Interviewer: The target is a bacterial rhodanese-like domain-containing protein: MNIQGRIAGFGLLIGLLFWLPGCGQEAKKSGLVVVNVLDKELFDDCHIADSINIPLDELDQKMDKIAQNAEVVFYCSNYQCTGSEYAASKFRAKGFENVSVYEGGMAEWYQAGLPIKGDHLKAYLSKPSQKFEEEEPSSIPIITMEQLAKKMTLLR

The starting nanobody, numbered sequentially along its chain, is: QVQLVESGGGLVQAGGSLRLSCAASGNLYSAKAMGWYRQTPGSQRELVATISVGRRKFAGNTNYVDSVKGRFTISGDNAKNTVYLQMSSLKPEDTAVYYCNLLGNNYYTGDDYNYWGQGTQVTVSS

Predicted starting complex, target first:
């Protein structure tokens, strides 16, 4: 691939586009969208790099910011939190066909040393957690940490 | 913010039956288990029965204190977020205030902690 092919996304290579204030309609997010469902305080403290925050009580208000053809991956704090499955189910009910859950959540990602943003001060980040002992499989697709990291181009 | 509301207590003759109900509401996304405890005046709360909570809510793993095994059955209704305690072959020794409990994970701290209902009286007469 030549340099012109890499520069074809000219606005993408210019970081200043991320600083433009939006006074009108923003384009809907598309492609891979990784969504943290925790409260804003927890998101600001620590989140997967390049993920966005939609707290569980704001799903209805903010769902329209994501294109329905997007690949949307939801994550919560750790394996013990089922809020990511709730969010994925709610999106699917509204016509989002490509939704999945990263069950290990923020704590697993943090403990693995993968890229994060924030000061990472909250105690839950260092606590061990384990998958639920499940008697019935989920109808929502599950994505592993390794699969998510690969999709985000953090692993080859 | 979890709320637990018990019902179904009352007066019953020895050998009789009661079914207690506990409806849970609020943020249940980190619930790990629900159960029943009981307490008589002057004593500490005693575990009676627990049922685990999985990704699909009630996972079917149950635990009972020995004194109620074979007489009490804990179960759950995922659609109603409600746990039941079916009590059979009741004895005067079962007389107590019965409390619903929910064990949850606080994802701010990563620690588990308990939520409690207000309790419902069960009185077993001889």
């Amino acid at each position: 691939m030549n340099i012109q092919g890499r520069i074809a996304g000219f606005g993408l290579l210019i970081g200043l586009l991320f600083w433009l204030p939006g006074c009108g309609q923003e384009a809907k997010k598309s492609g891979l969208v990784v969504v943290n469902v925790l409260d804003k305080e927890l998101f600001d403290d620590c989140h997967i790099a390049d993920s966005i925050n939609i707290p569980l009580d704001e799903l209805d208000q903010k769902m329209d910011k994501i294109a329905q053809n997007a690949e949307v991956v939801f994550y919560c704090s750790n394996y013990q939190c089922t809020g990511s499955e709730y969010a994925a189910s709610k999106f699917r009910a509204k016509g989002f066909e490509n939704v999945s859950v990263y069950e290990g959540g923020m704590a697993e990602w943090y403990q693995a040393g993968l890229p994060i943003k924030g000061d990472h001060l909250k105690a839950y980040l260092s606590k061990p957690s384990q998958k639920f002992e499940e008697e019935e499989p989920s109808s929502i697709p599950i994505i592993t940490m390794e699969q998510l990291a690969k999709k985000m181009t953090l692993l080859r | 913010q979890v709320q637990l509301v018990e019902s179904g207590g009352g007066l019953v003759q020895a050998g009789g039956s009661l079914r207690l109900s506990c409806a849970a509401s609020g943020n249940l996304y980190s619930a790990k288990a629900m159960g029943w405890y009981r307490q008589t005046p002057g004593s500490q709360r005693e575990l009676v029965a627990t049922i685990s909570v999985g990704r699909r809510k009630f996972a079917g793993n149950t635990n009972y204190v020995d004194s109620v095994k074979g007489r009490f059955t804990i179960s759950g209704d995922n659609a109603k977020n409600t746990v039941y305690l079916q009590m059979s072959s009741l004895k005067p020794e079962d007389t107590a205030v019965y409390y619903c409990n929910l064990l949850g994970n606080n994802y701010y701290t990563g620690d588990d902690y308990n939520y409690w209902g207000q309790g419902t009286q069960v009185t077993v007469s001889s």

Designer: Every structure and outcome here comes from a prediction model, and no binding has been measured.

Interviewer: What does R56->N do in the binder's CDR2?

Designer: Predicted affinity increases, and this mutant becomes the incumbent. Arginine forms a salt bridge with target E85 and lies against E136 and S138, whereas asparagine hydrogen-bonds to the backbone of target P137. That bridge seems dispensable, though the contacts don't clearly explain the gain.

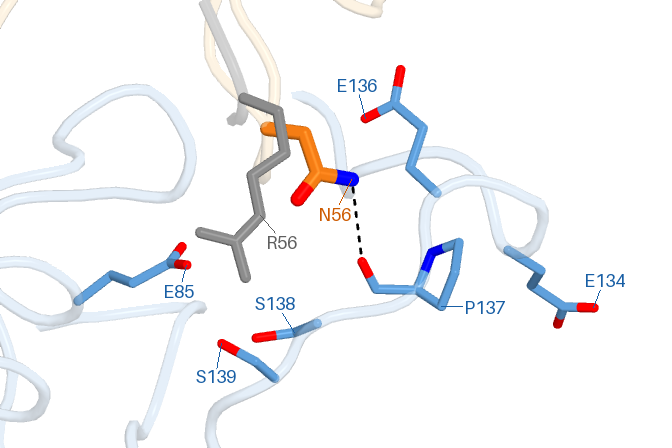
R56->N near target E85, E136 and P137, with the old side chain gray, the new one orange and target residues blue. Dashes in these pictures mark polar contacts in a single prediction; some don't hold up in repeat predictions, and the text doesn't count them.

Interviewer: How about Y29->F + R55->Q + Y108->W?

Designer: It is far less likely to bind, by the model, and has no reliable pose. In the incumbent, CDR1's Y29 rests on target L56, G83 and Y86, CDR2's R55 pairs with target E103, and CDR3's Y108 hydrogen-bonds to target E41. With all three changed, I can't assign blame.

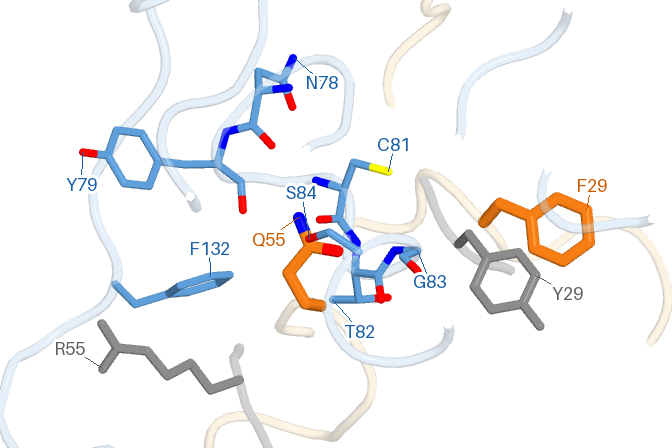
Y29->F and R55->Q overlaid on the earlier pose, near target T82, G83 and F132.

Interviewer: And Y29->Q + D111->N?

Designer: Predicted affinity decreases sharply, and the model can't place the binder with confidence. Glutamine lacks the ring that covers target L56 and Y86, while neutralizing CDR3's D111 removes the charge for its salt bridge to target K127. Either could matter.

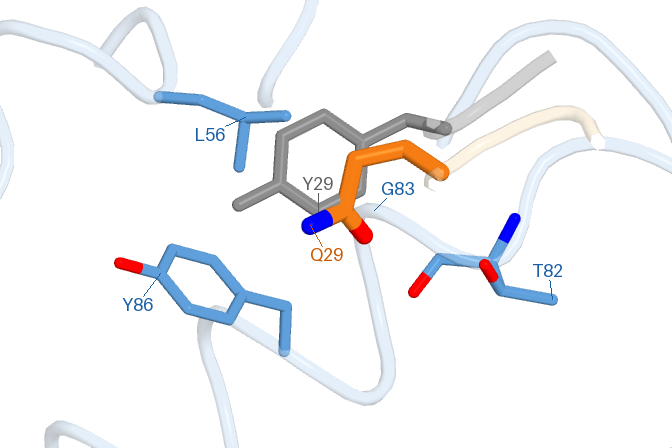
Y29->Q beside target L56, T82, G83 and Y86.

Interviewer: What happens with R55->I alone?

Designer: That is expected to hurt badly, and the pose becomes uncertain. Arginine reaches target E103 while touching F132 and S138 and hydrogen-bonding with E136. Short, branched, uncharged isoleucine probably suits this acidic patch poorly.

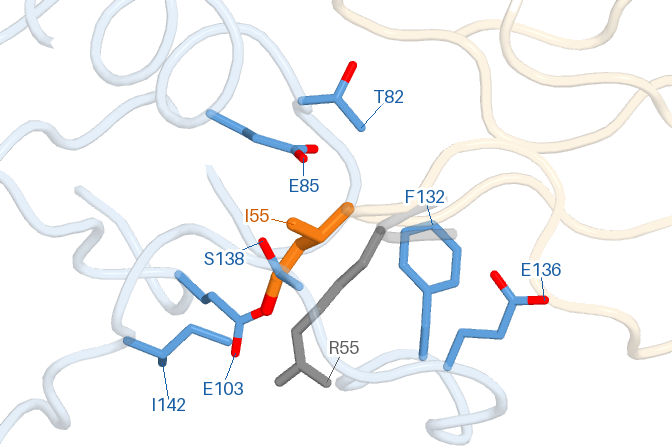
R55->I among target E85, E103, F132 and E136.

Interviewer: Take Y29->T + R55->G + D111->R.

Designer: It is far inferior by the score, with no trustworthy pose. The binder gives up an aromatic ring and its partner for target E103, and puts a positive charge where it faced target K127. Each is a plausible liability.

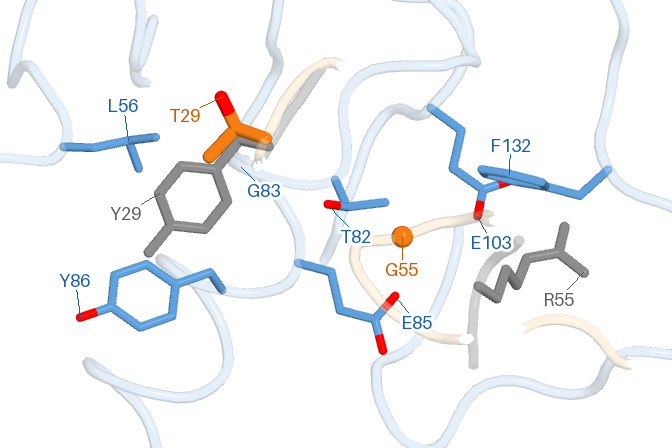
Y29->T and R55->G superimposed on the earlier pose, near target L56, Y86 and E103.

Interviewer: What about S52->D + Y107->W?

Designer: This is expected to enhance affinity, and both substitutions carry forward. CDR2 position 52 has no consistent target contact either way. In CDR3, tyrosine 107 touches target L38, L42, S77 and C81; tryptophan leaves S77 but adds D39, L56 and C76. Binder Y108 also gains hydrogen bonds to target D39 and the Y124 backbone. The larger ring may fill this mostly hydrophobic patch better, although its effect isn't isolated.

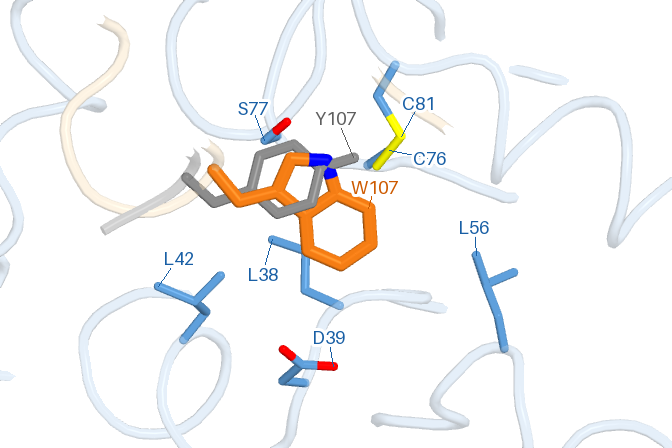
Y107->W against target L38, L42, L56, C76 and C81.

Interviewer: How does S30->F fare in CDR1?

Designer: Predicted affinity decreases steeply. Serine grazes target S77, Q80 and C81, and phenylalanine finds no stable contact. Binder N105, W107 and T109 lose their contacts with target Q80, D39 and Y124, respectively, so the bulk may disturb how CDR3 sits.

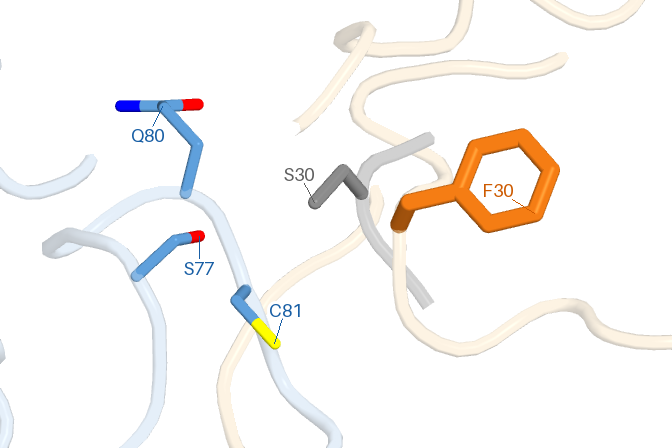
S30->F near target S77, Q80 and C81.

Interviewer: And L28->I + N56->R + N106->S?

Designer: The mutant is superior by the score and takes over as incumbent. Binder position 28 makes no lasting target contact, and 106 only brushes target Y124, before and after. N56 has been skimming target P137; the restored arginine forms a salt bridge with E136, rather than E85 as originally. That might help, but removing arginine was favorable earlier, so context or the other substitutions may matter.

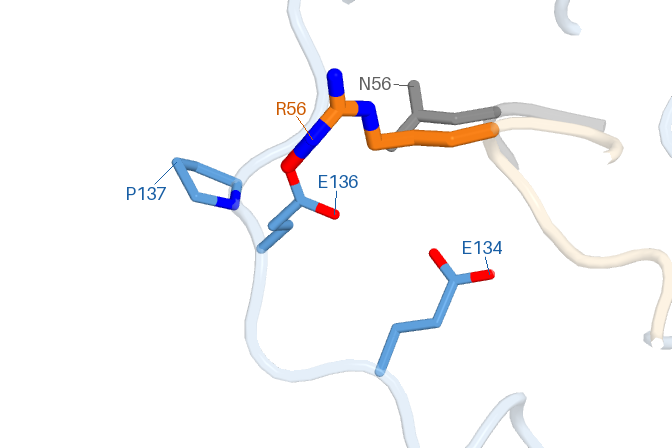
N56->R beside target E134, E136 and P137.

Interviewer: What does Y108->F + G110->K give?

Designer: A design much less likely to bind, by the model, and without a dependable pose. Phenylalanine lacks the hydroxyl for hydrogen bonding to target D39. Lysine adds bulk and positive charge where glycine lightly touches target Y124 and K127. I can't separate these effects.

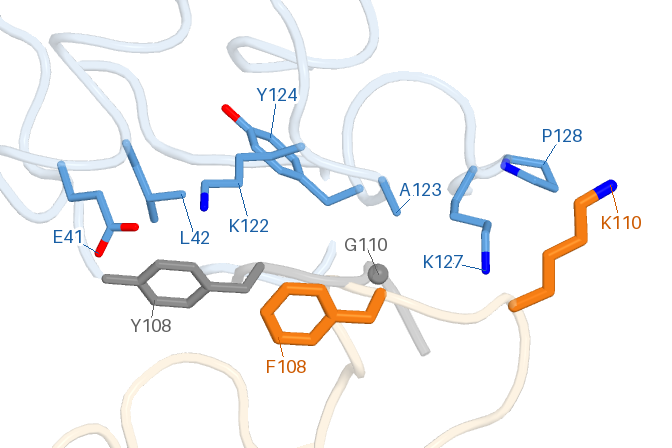
Y108->F and G110->K laid over the earlier pose, near target L42, Y124 and K127.

Interviewer: How about R56->A + N105->I?

Designer: They are expected to reduce affinity greatly. Alanine hardly reaches target E136, so that salt bridge goes. Isoleucine in CDR3 still leans on target Q80 but loses asparagine's hydrogen bond to N78. Nonpolar side chains may be poor replacements at these polar contacts.

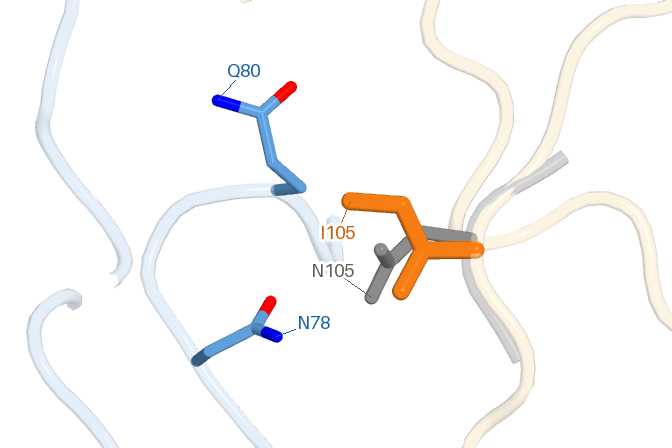
N105->I next to target N78 and Q80.

Interviewer: And N105->S + W107->N?

Designer: Predicted affinity decreases heavily. Serine loses the hydrogen bond to target N78 and only skims Q80. Asparagine 107 keeps target L38 and hydrogen-bonds to S77, but abandons the rest of tryptophan's patch. The new bond apparently can't offset the combined losses.

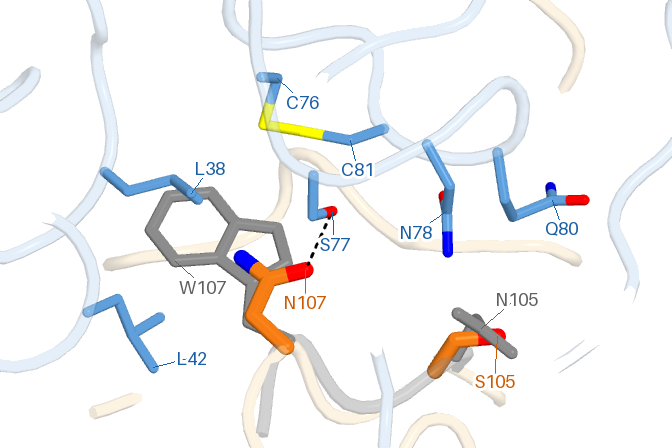
N105->S and W107->N around target L38, S77, N78 and Q80.

Interviewer: What about R55->K + W107->I?

Designer: That pair is expected to hurt considerably. Lysine preserves the salt bridge to target E103, while isoleucine touches only target L42 and S77. Binder Y108 and T109 also lose their backbone bonds to target Y124. I suspect the missing ring, though lysine could contribute.

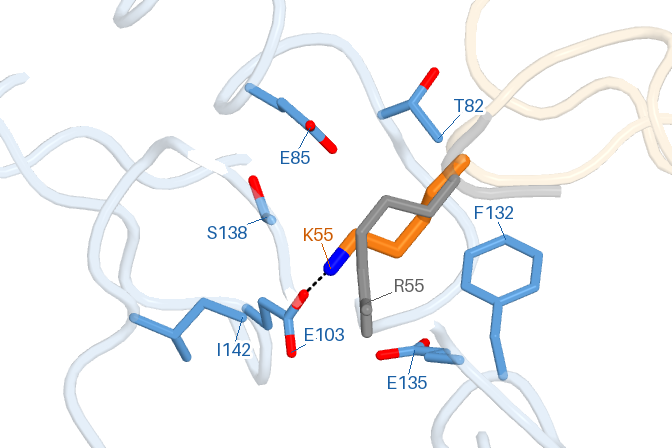
R55->K near target E85, E103 and F132.

Interviewer: And Y29->R by itself?

Designer: It is far inferior by the score, and no convincing pose emerges. Tyrosine lies on target L56, G83 and Y86 while its backbone bonds to T82. A flexible, charged side chain is probably a poor substitute for a flat ring there.

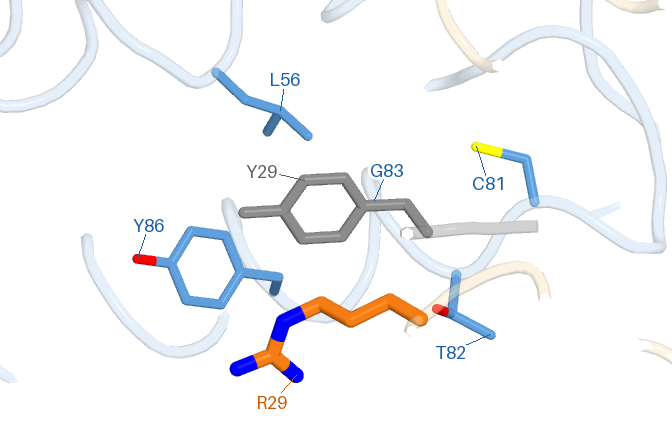
Y29->R facing target L56, T82, G83 and Y86.

Interviewer: Consider T109->I + G110->R.

Designer: By the model, binding is far less likely, and the placement is unreliable. Binder T109 makes a backbone hydrogen bond with target Y124, which isoleucine could in principle keep. Arginine at 110 may crowd that turn or repel target K127, but neither change is isolated.

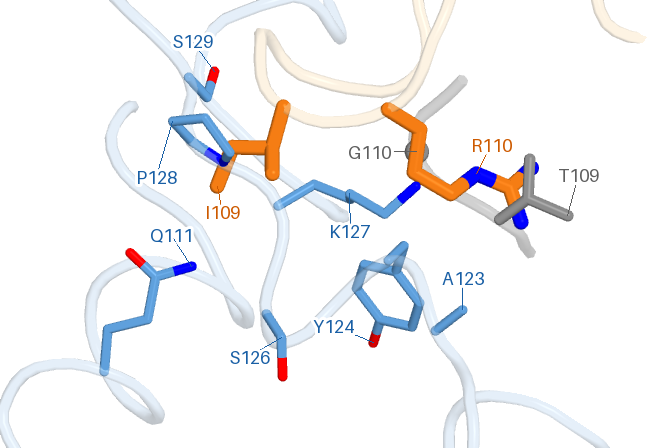
T109->I and G110->R overlaid on the earlier pose, near target A123, Y124 and K127.

Interviewer: What comes of R56->Q + G110->A + D111->N?

Designer: A large decrease in predicted affinity, with the pose left in doubt. The two amides remove the charges that pair with target E136 and K127. Alanine is small, but may restrict a backbone shape that glycine allows.

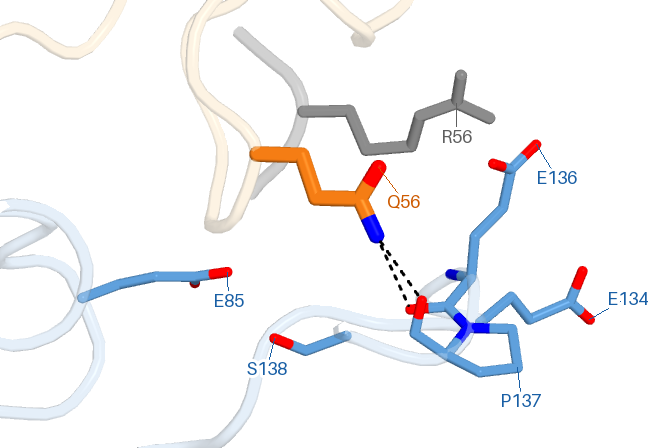
R56->Q near target E134, E136 and P137.

Interviewer: And S30->R + R56->G?

Designer: This is expected to reduce affinity severely, and the model settles on no firm pose. Glycine can't pair with target E136. Arginine at 30, like phenylalanine before it, may be too large beside target S77, Q80 and C81.

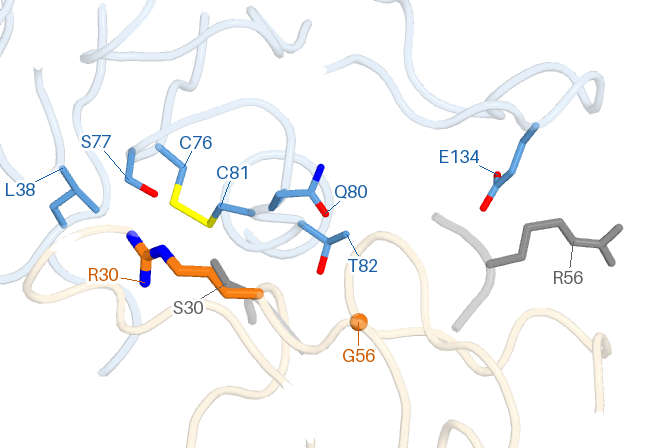
S30->R and R56->G placed on the earlier pose, near target S77, Q80, C81 and E134.

Interviewer: How does R55->L do?

Designer: It is much inferior by the score. Leucine touches target T82 and E103, and its backbone hydrogen-bonds to E134, but the E103 salt bridge and E85 contact disappear. Together with the isoleucine result, that suggests hydrophobic packing can't replace the charge.

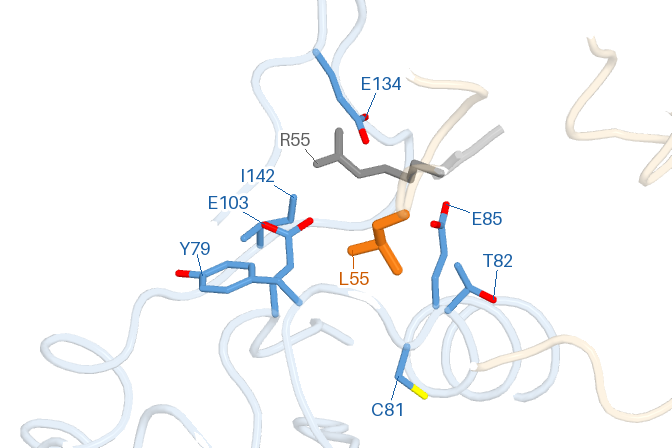
R55->L among target T82, E85, E103 and E134.

Interviewer: What about W107->N + Y108->K?

Designer: Predicted affinity decreases sharply. Asparagine retains only target D39, and lysine scarcely meets target E41, L42 and K122, losing tyrosine's hydrogen bonds. The binder shifts, and its R56 and N105 lose their links to target E136 and N78. The two rings probably help hold it in place.

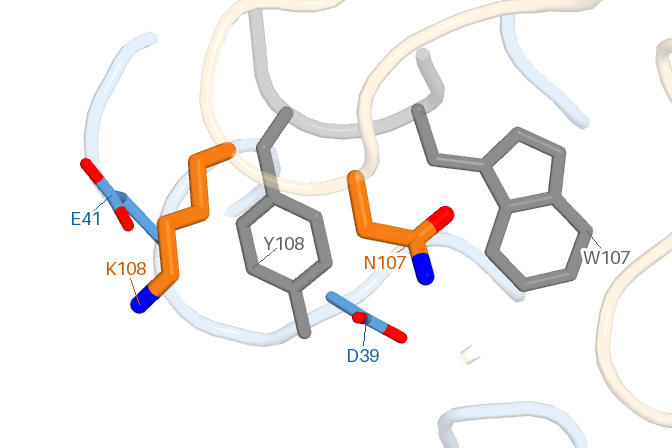
W107->N and Y108->K near target D39 and E41, with the earlier binder superimposed on the mutant's pose.

Interviewer: Which design comes out best overall?

Designer: The incumbent, carrying L28->I + S52->D + N106->S + Y107->W, with arginine back at 56. Its predicted affinity is far above the start's, and its interface is modelled confidently. The sequence is: QVQLVESGGGLVQAGGSLRLSCAASGNIYSAKAMGWYRQTPGSQRELVATIDVGRRKFAGNTNYVDSVKGRFTISGDNAKNTVYLQMSSLKPEDTAVYYCNLLGNSWYTGDDYNYWGQGTQVTVSS

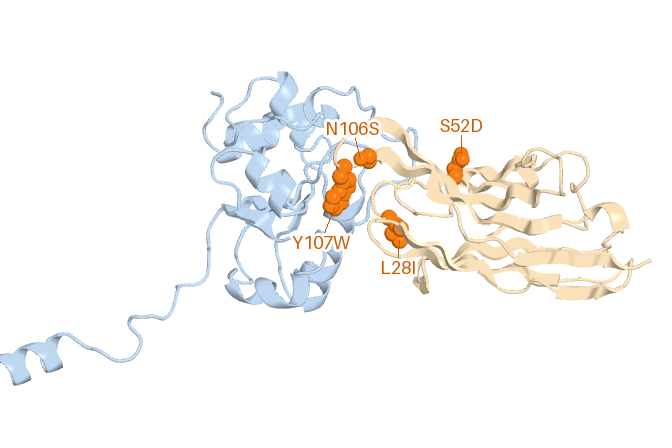
The whole final complex, with the target pale blue, the binder pale orange and side chains that differ from the start as orange spheres.

Interviewer: So what does this target want from a binder?

Designer: The predictions favor three aromatic anchors: Y29 on target L56, G83 and Y86; W107 on the patch around target L38, L42, C76 and C81; and Y108 against target L42, hydrogen-bonding to D39. The backbones of binder 108 and 109 pair with target A123 and Y124.

Around those, they favor matched polar groups: R55 for target E103, D111 for target K127 and N105 for target N78. Binder R56 pairs with target E136, although asparagine is superior in the starting context. The evidence is most direct for binder 29, 30 and 55, where single substitutions hurt; the preferences in CDR3 rest on combined changes.

The predictions argue against replacing the rings with small or charged side chains, putting aliphatic residues at 55, adding bulk at 30 and, less certainly, giving up glycine at 110.